A nanobody against NusG, change by change

The starting design is a nanobody modelled with all of its CDR loops against NusG, a transcription termination and antitermination protein from Eubacteriales.

Target sequence: MDKDSAWYALFVKTGEENKVKERLDFRFGGEPAVMIPKKIIKERKNGVWHRRIRNLFPGYIFIHGVLDEHVYMKLKRVPGLYKLLCTDREPVQIPPREIEVFSHLFDDEDTIQESDILMEGDRIVIVNGPLTSLQGRILKINKRKGRARVLLEFLGEERVIDLGVNIIEPAK

Starting nanobody: EVQLQASGGGLVQAGGSLRLSCAASRSISDFVVMGWYRQAPGKQRELVASIRRGGRTYYPDSVKGRFAISRDNAENTVYLQMNSLKPEDTAVYYCNTESFSGATFWGQGTQVTVSS

Structure prediction before any mutation:
Amino acid sequence: MDKDSAWYALFVKTGEENKVKERLDFRFGGEPAVMIPKKIIKERKNGVWHRRIRNLFPGYIFIHGVLDEHVYMKLKRVPGLYKLLCTDREPVQIPPREIEVFSHLFDDEDTIQESDILMEGDRIVIVNGPLTSLQGRILKINKRKGRARVLLEFLGEERVIDLGVNIIEPAK
Amino acid sequence: EVQLQASGGGLVQAGGSLRLSCAASRSISDFVVMGWYRQAPGKQRELVASIRRGGRTYYPDSVKGRFAISRDNAENTVYLQMNSLKPEDTAVYYCNTESFSGATFWGQGTQVTVSS
């Protein structure tokens, strides 16, 4: 039958993800789609909390679509792309099982939003947000930084990722 | 299991417009991309429009500027507005969805015929 659509990861030099995406978007015209998975976290600076957007997997971009011979030739012919890639220029298919997990985490903008959690002593209750689909994979909550350290599988390897949380205090 | 019901085809004169609808049997927010393909007799099926979960759209050059894809999550429906139709747009039009895991679902076709 026809070649199926799939998700691929392309390894790039950290910090060059936007440049690679721009060049591929120009060449592809938007299909296959090129995406940079992101997360929202908080940082405290001078006593003030700031929401920041960070790459979920630094050094990787996602490509979604049918990577047939025509598309693959476009990928190989992107000017200057060679200098932006780290090792191999070929995309690596992301296992569907991993994509299924990601589908519960990302919003419509390929971004993992903060989760609201309630802490009662040592117990953690997830009120809402992406962490609801990751129960059992949460390693640690850093209340001071507003971070949850979680295990995510990516390209066959478990990775430790910080995700943003809002810690909700019980009402009196 | 997803069922897709395509409708809105018909006969129209060149320069006219049609709007196709594709109703899904469950929430379309569950799909990573939804699209419209067309197939003329003796030709391969080709993508003519797609819309992704985040609202990003794609059109090949052959229809860009004339076709517009949109969706209504509340009605679980994807639309294809086809303007400035040409005889070469004559084809059976199919809607299609893709889940995050790669599974694809196809609607039955709806005939669009553009007379000169």
């Amino acid at each position: 039958m026809d070649k199926d659509s799939a998700w691929y990861a392309l390894f790039v030099k950290t910090g060059e993800e936007n440049k690679v995406k721009e060049r591929l978007d120009f060449r592809f015209g938007g299909e296959p789609a090129v995406m940079i998975p992101k997360k929202i976290i908080k940082e405290r600076k001078n006593g003030v909390w700031h929401r920041r957007i960070r790459n979920l997997f630094p050094g990787y971009i996602f490509i979604h679509g049918v990577l047939d011979e025509h598309v693959y030739m476009k990928l190989k012919r992107v000017p200057g792309l060679y200098k932006l890639l780290c090792t191999d220029r070929e995309p690596v298919q992301i296992p569907p099982r991993e994509i299924e997990v990601f589908s519960h985490l990302f919003d419509d903008e390929d971004t993992i939003q903060e989760s609201d959690i309630l802490m009662e002593g040592d117990r953690i209750v997830i009120v809402n947000g992406p962490l609801t689909s990751l129960q059992g994979r949460i390693l640690k909550i850093n209340k001071r930084k507003g971070r949850a350290r979680v295990l995510l599988e990516f390209l066959g390897e478990e990775r430790v990722i910080d995700l943003g949380v809002n810690i909700i205090e019980p009402a009196k | 299991e997803v069922q897709l019901q395509a409708s809105g085809g018909g006969l129209v004169q060149a320069g006219g417009s049609l709007r196709l609808s594709c109703a899904a049997s469950r929430s379309i927010s569950d799909f990573v991309v939804m699209g419209w393909y067309r197939q003329a007799p003796g030709k391969q099926r080709e993508l003519v429009a797609s819309i992704r979960r985040g609202g990003r759209t794609y059109y090949p050059d052959s229809v860009k500027g004339r076709f517009a894809i949109s969706r209504d999550n509340a009605e679980n429906t994807v639309y294809l507005q086809m303007n400035s139709l040409k005889p070469e747009d004559t084809a059976v039009y199919y809607c299609n969805t893709e889940s995050f895991s790669g599974a694809t679902f196809w609607g039955q076709g709806t005939q669009v015929t553009v007379s000169s």

Residues are numbered sequentially along each chain, without an antibody numbering scheme. The nanobody's V32 and F100 rest on the target's W7, while its R52 and R53 form salt bridges with the target's E31 and D108. All structures here are computed, and every verdict on binding comes from a prediction of the interface rather than a measurement. Each variant is compared with the working design, the best so far, and all changes are to the nanobody.

What happens with V32W and R56S? V32 in CDR1 lies against the target's W7 and H64, and R56 in CDR2 sits near the like-charged target residue K21. Predicted binding is greatly reduced. The variant has no reliable pose, so neither change can be singled out.

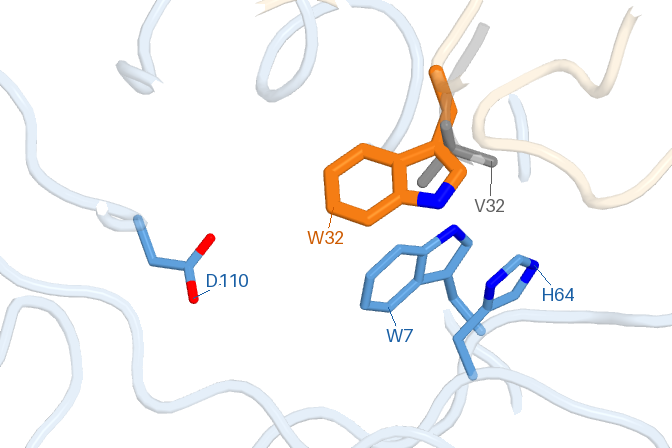
V32W beside the target's W7, H64 and D110, with the old side chain gray, the new one orange and target residues blue. Throughout, dashed lines are the polar contacts of just the one model drawn; the text goes by what most predictions agree on, which may be fewer bonds.

How do G54R and Y58Q fare in CDR2? G54 grazes the target's D108, and Y58 covers its G29, G30 and E31. The pair is strongly disfavored by the calculation. No dependable placement emerges, though losing a flat ring against a glycine-rich loop is one plausible cost.

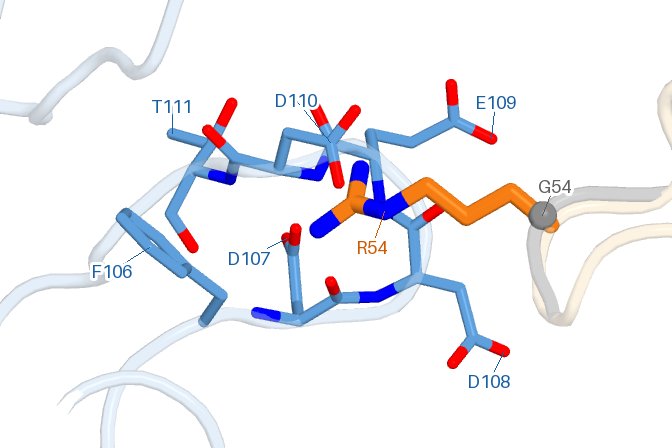
G54R laid onto the earlier pose, near target residues F106 to T111.

What if the same residues, with the same contacts, become G54V and Y58D? This is computed to be very unfavorable, and the pose is uncertain. Valine may restrict the turn, or aspartate may repel the target's E31.

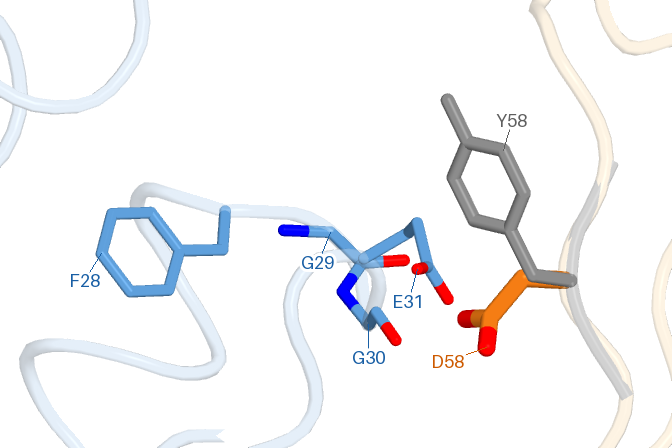
Y58D laid onto the earlier pose, near target residues F28 to E31.

What about Y58W with S101Y and G102D in CDR3? Y58 covers the target's glycine-rich loop, S101 brushes its P96 and E100, and G102 has no lasting contact. The combination is expected to hurt badly. Without a credible pose, contacts offer no explanation.

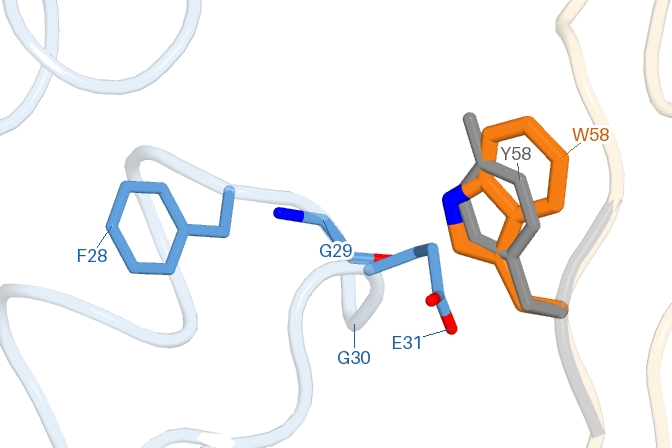
Y58W laid onto the earlier pose, near target residues F28 to E31.

Where do M34L, Y58F and E98R lead? M34 in CDR1 has no regular partner, Y58 lies on that same loop, and E98 in CDR3 hydrogen-bonds to the target's S5 and H64. Predicted binding is sharply reduced. The complex cannot be placed with confidence, and the starting sequence remains the working design.

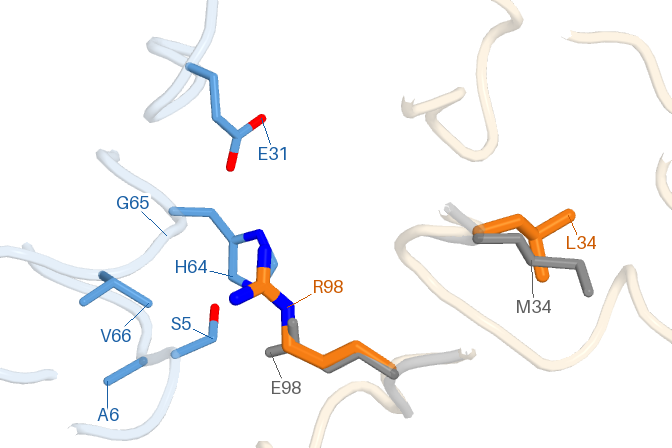
E98R and M34L laid onto the earlier pose, with the target's S5, E31 and H64.

And if M34L and Y58F come with V32W, replacing the valine on the target's W7 and H64? Predicted binding is improved, and this becomes the working design. W32 keeps those partners and reaches the target's I99 and S103, F58 covers the same loop as tyrosine, and L34 stays out of contact. The larger ring at 32 may bury more surface, but no change is isolated. Each has already appeared in a disfavored variant, so context matters.

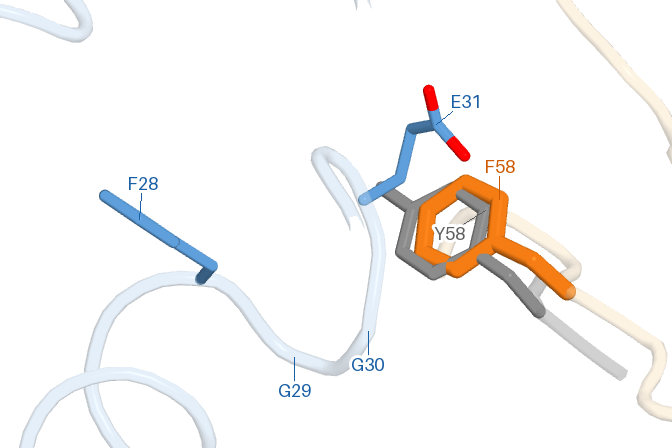
Y58F beside the target's F28, G29, G30 and E31.

What do V33L and E98R do here? V33 in CDR1 skims the target's H64, while E98 lies against it and hydrogen-bonds to it and to S5. The pair is strongly favored by the calculation, and both are carried forward. The pose shifts: R98 forms a salt bridge with the target's E31 and hydrogen-bonds to H64, framework Y37 also bonds to E31, and W32 moves onto the target's A33 and M35. L33 makes only glancing contact. A positive charge probably suits the acidic E31, although E98R was part of a disfavored variant without W32 and L33.

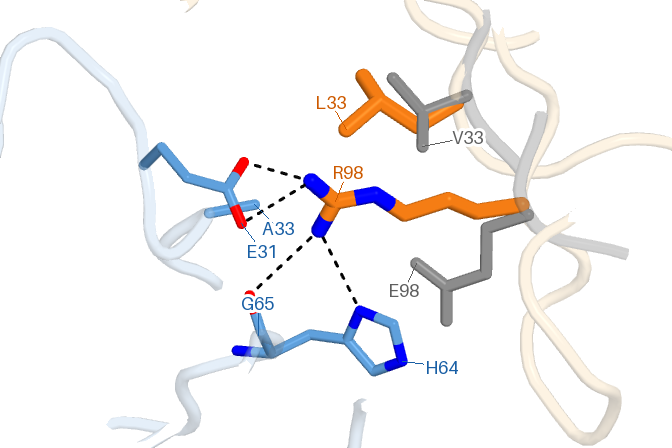
E98R and V33L near the target's E31, A33 and H64, with the old binder laid onto the new pose.

What follows from R53Q, where the CDR2 arginine rests on the target's D108 in a salt bridge? The change is computed to be favorable and joins the working design. Q53 hardly meets D108, but the backbones of G54 and G55 now hydrogen-bond to it, and W32 returns to the target's H64. Giving up the salt bridge may let the turn settle closer.

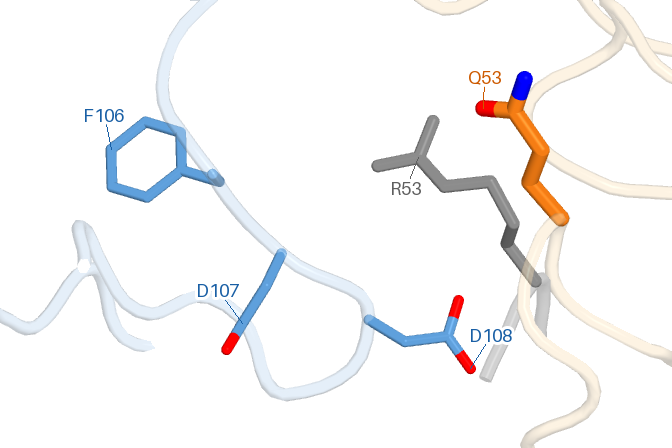
R53Q beside the target's F106, D107 and D108.

How does R56L compare? In the current pose, R56 hydrogen-bonds with the target's D108 and forms salt bridges with E109 and D110. Predicted binding is greatly reduced. Leucine finds no stable partner, and the bonds from G54 and G55 to D108 disappear. The arginine appears to anchor the whole turn on this acidic stretch.

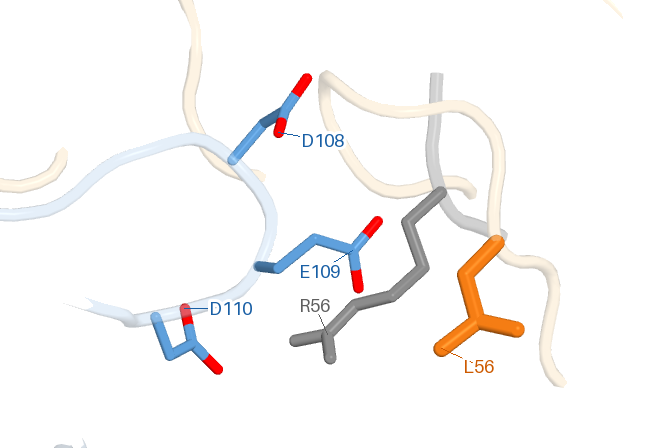
R56L beside the target's D108, E109 and D110.

What of W32Q, replacing the ring that lies on the target's W7, A33 and H64? It is expected to hurt severely, and no trustworthy pose remains. Glutamine, smaller and more polar, probably cannot supply the broad packing surface this patch needs.

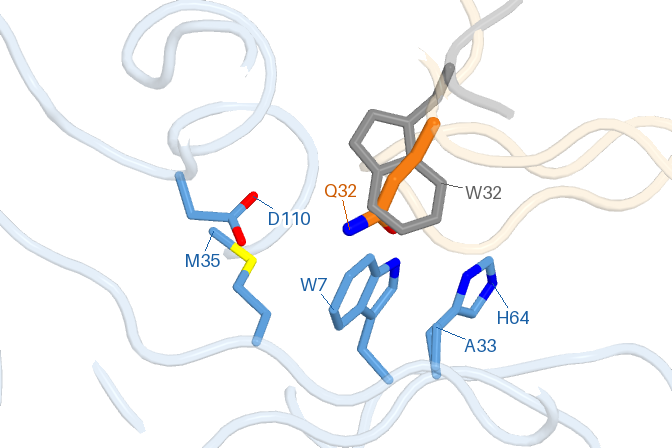
W32Q among the target's W7, A33, M35 and H64.

How do G55Y and R98T behave together? The G55 backbone bonds to the target's D108, and R98 engages its S5, E31 and H64. They are computed to be highly unfavorable. Y55 has no persistent contact, and T98 only brushes H64. Weakening separate anchors at once is the likely cause, though their shares are unknown.

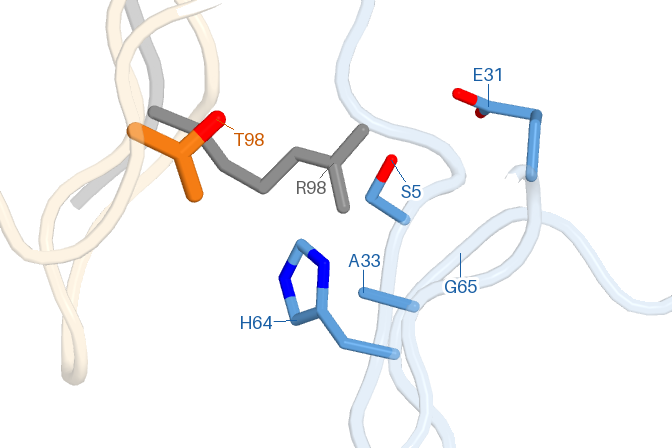
R98T near the target's S5, E31 and H64.

What comes of R52H, R56K and F100Y? R52 now pairs with the target's D110, R56 holds the acidic stretch, and F100 in CDR3 nestles against the target's W7, I99, F102 and S103. The set is heavily disfavored by the calculation. With the pose unresolved, altered charge pairing and a hydroxyl in a largely nonpolar site are both possible reasons.

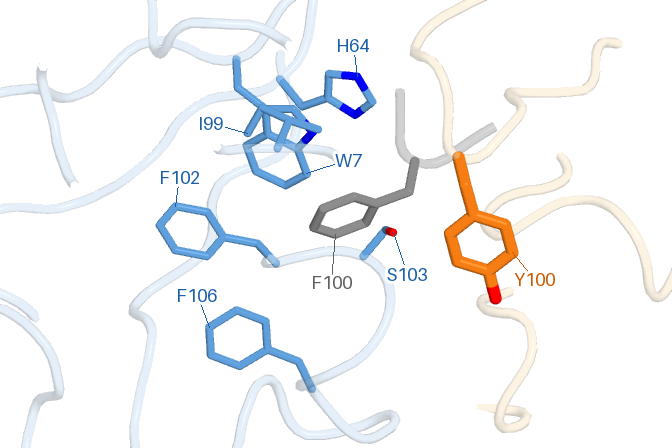
F100Y laid onto the earlier pose, among the target's W7, I99, F102 and S103.

And R52K with R56Q, changing both arginines that pair with the target's D110? Predicted binding is much reduced. K52 preserves its salt bridge, but Q56 loses hold, and G54 and G55 release D108. The resemblance to R56L suggests that position 56 is the main cause.

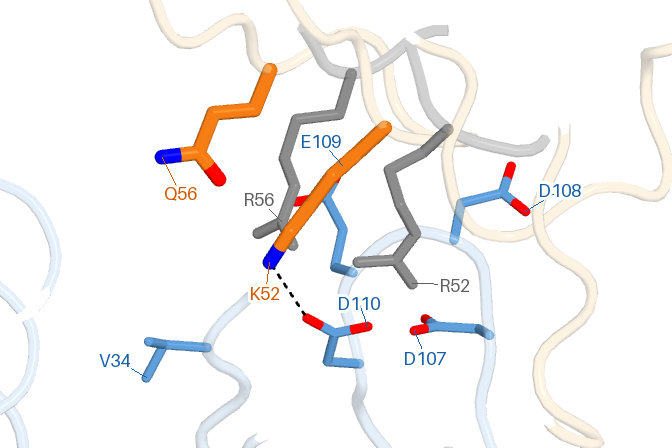
R56Q and R52K near target residues D107 to D110.

What does A103G do, at a CDR3 alanine that merely grazes the target's D4? It is expected to hurt a great deal. Glycine lightly meets the target's S5 and H64, while W32 leaves H64 and R56 loses its salt bridge with D110. Local contacts do not explain so large an effect; added loop flexibility might.

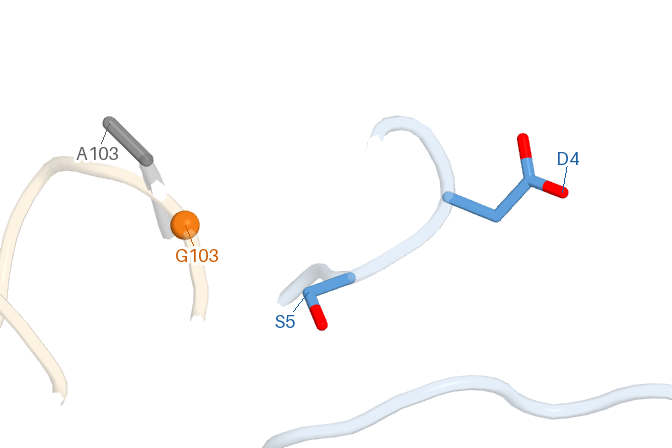
A103G beside the target's D4 and S5.

How does R98H fare, replacing the arginine that links the target's S5, E31 and H64? It is computed to be unfavorable. The pose shifts, and histidine hydrogen-bonds to E31 and H64 without forming the salt bridge. Being shorter and mostly neutral, it probably does only part of arginine's job.

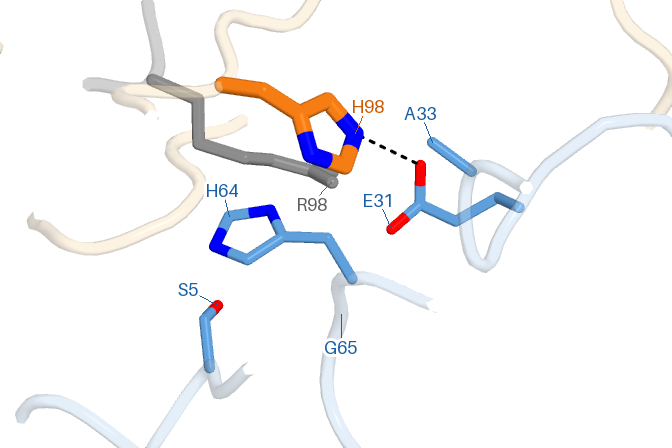
R98H near the target's S5, E31 and H64.

What results from W32I, R56S and R98E? The old residues hold the target's W7 patch, acidic stretch and E31, respectively. Predicted binding is drastically reduced, with no convincing pose. Other replacements at each position are disfavored on their own, so all may contribute.

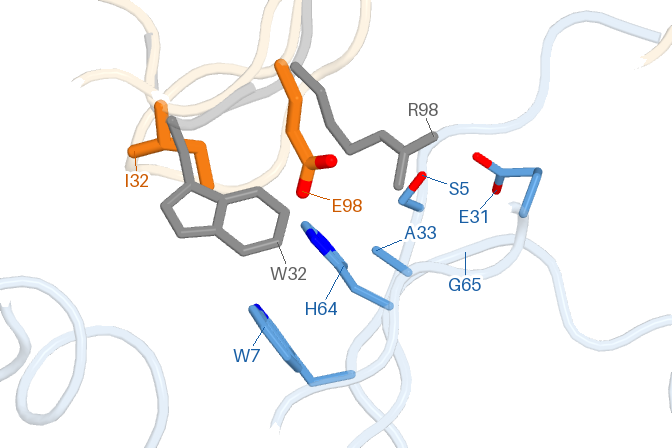
W32I and R98E laid onto the earlier pose, near the target's W7, E31 and H64.

What about Q53I and G54E? Q53 scarcely reaches the target's D108, while the G54 backbone hydrogen-bonds to it. The pair is strongly disfavored by the calculation. The placement is unreliable, but glutamate could be repelled by the acidic stretch or strain the turn.

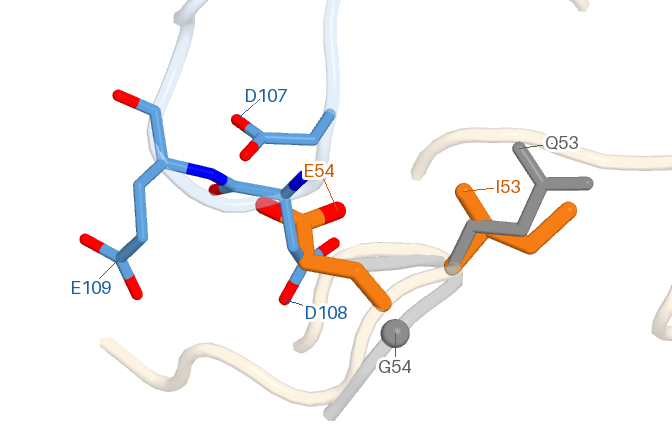
G54E and Q53I laid onto the earlier pose, near the target's D107, D108 and E109.

The best design overall carries V32W, V33L, M34L, R53Q, Y58F and E98R. Its predicted binding is greatly improved over the start, and its interface is modelled with confidence.

Final nanobody: EVQLQASGGGLVQAGGSLRLSCAASRSISDFWLLGWYRQAPGKQRELVASIRQGGRTFYPDSVKGRFAISRDNAENTVYLQMNSLKPEDTAVYYCNTRSFSGATFWGQGTQVTVSS

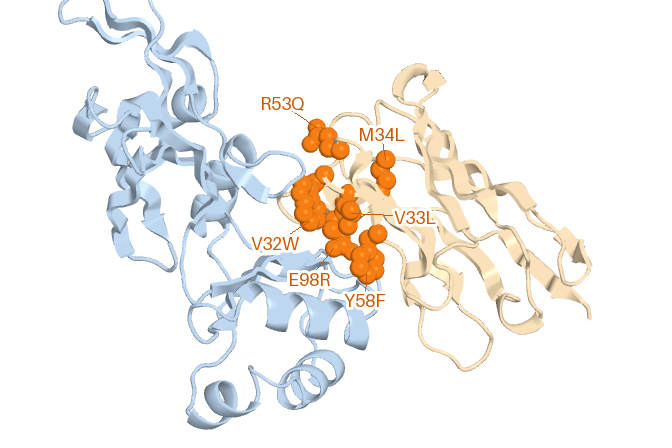
The final complex, with the target pale blue, the binder pale orange and side chains that differ from the start as orange spheres.

What does this target want from a binder? The predictions favor tryptophan at 32, against the target's W7, A33 and H64, and arginine at 98, reaching its E31, S5 and H64. They favor arginine at 56 for the acidic D108 to D110, with glutamine rather than arginine at 53. The favored design also keeps a positive charge at 52, glycines at 54 and 55, and phenylalanines at 58, on the target's G29 and G30, and at 100, beside its W7, although these positions are never changed alone. The predictions argue against a smaller polar residue at 32, loss of the charge at 56 or 98, and glycine at the nanobody's position 103, and more tentatively against side chains on the glycine turn.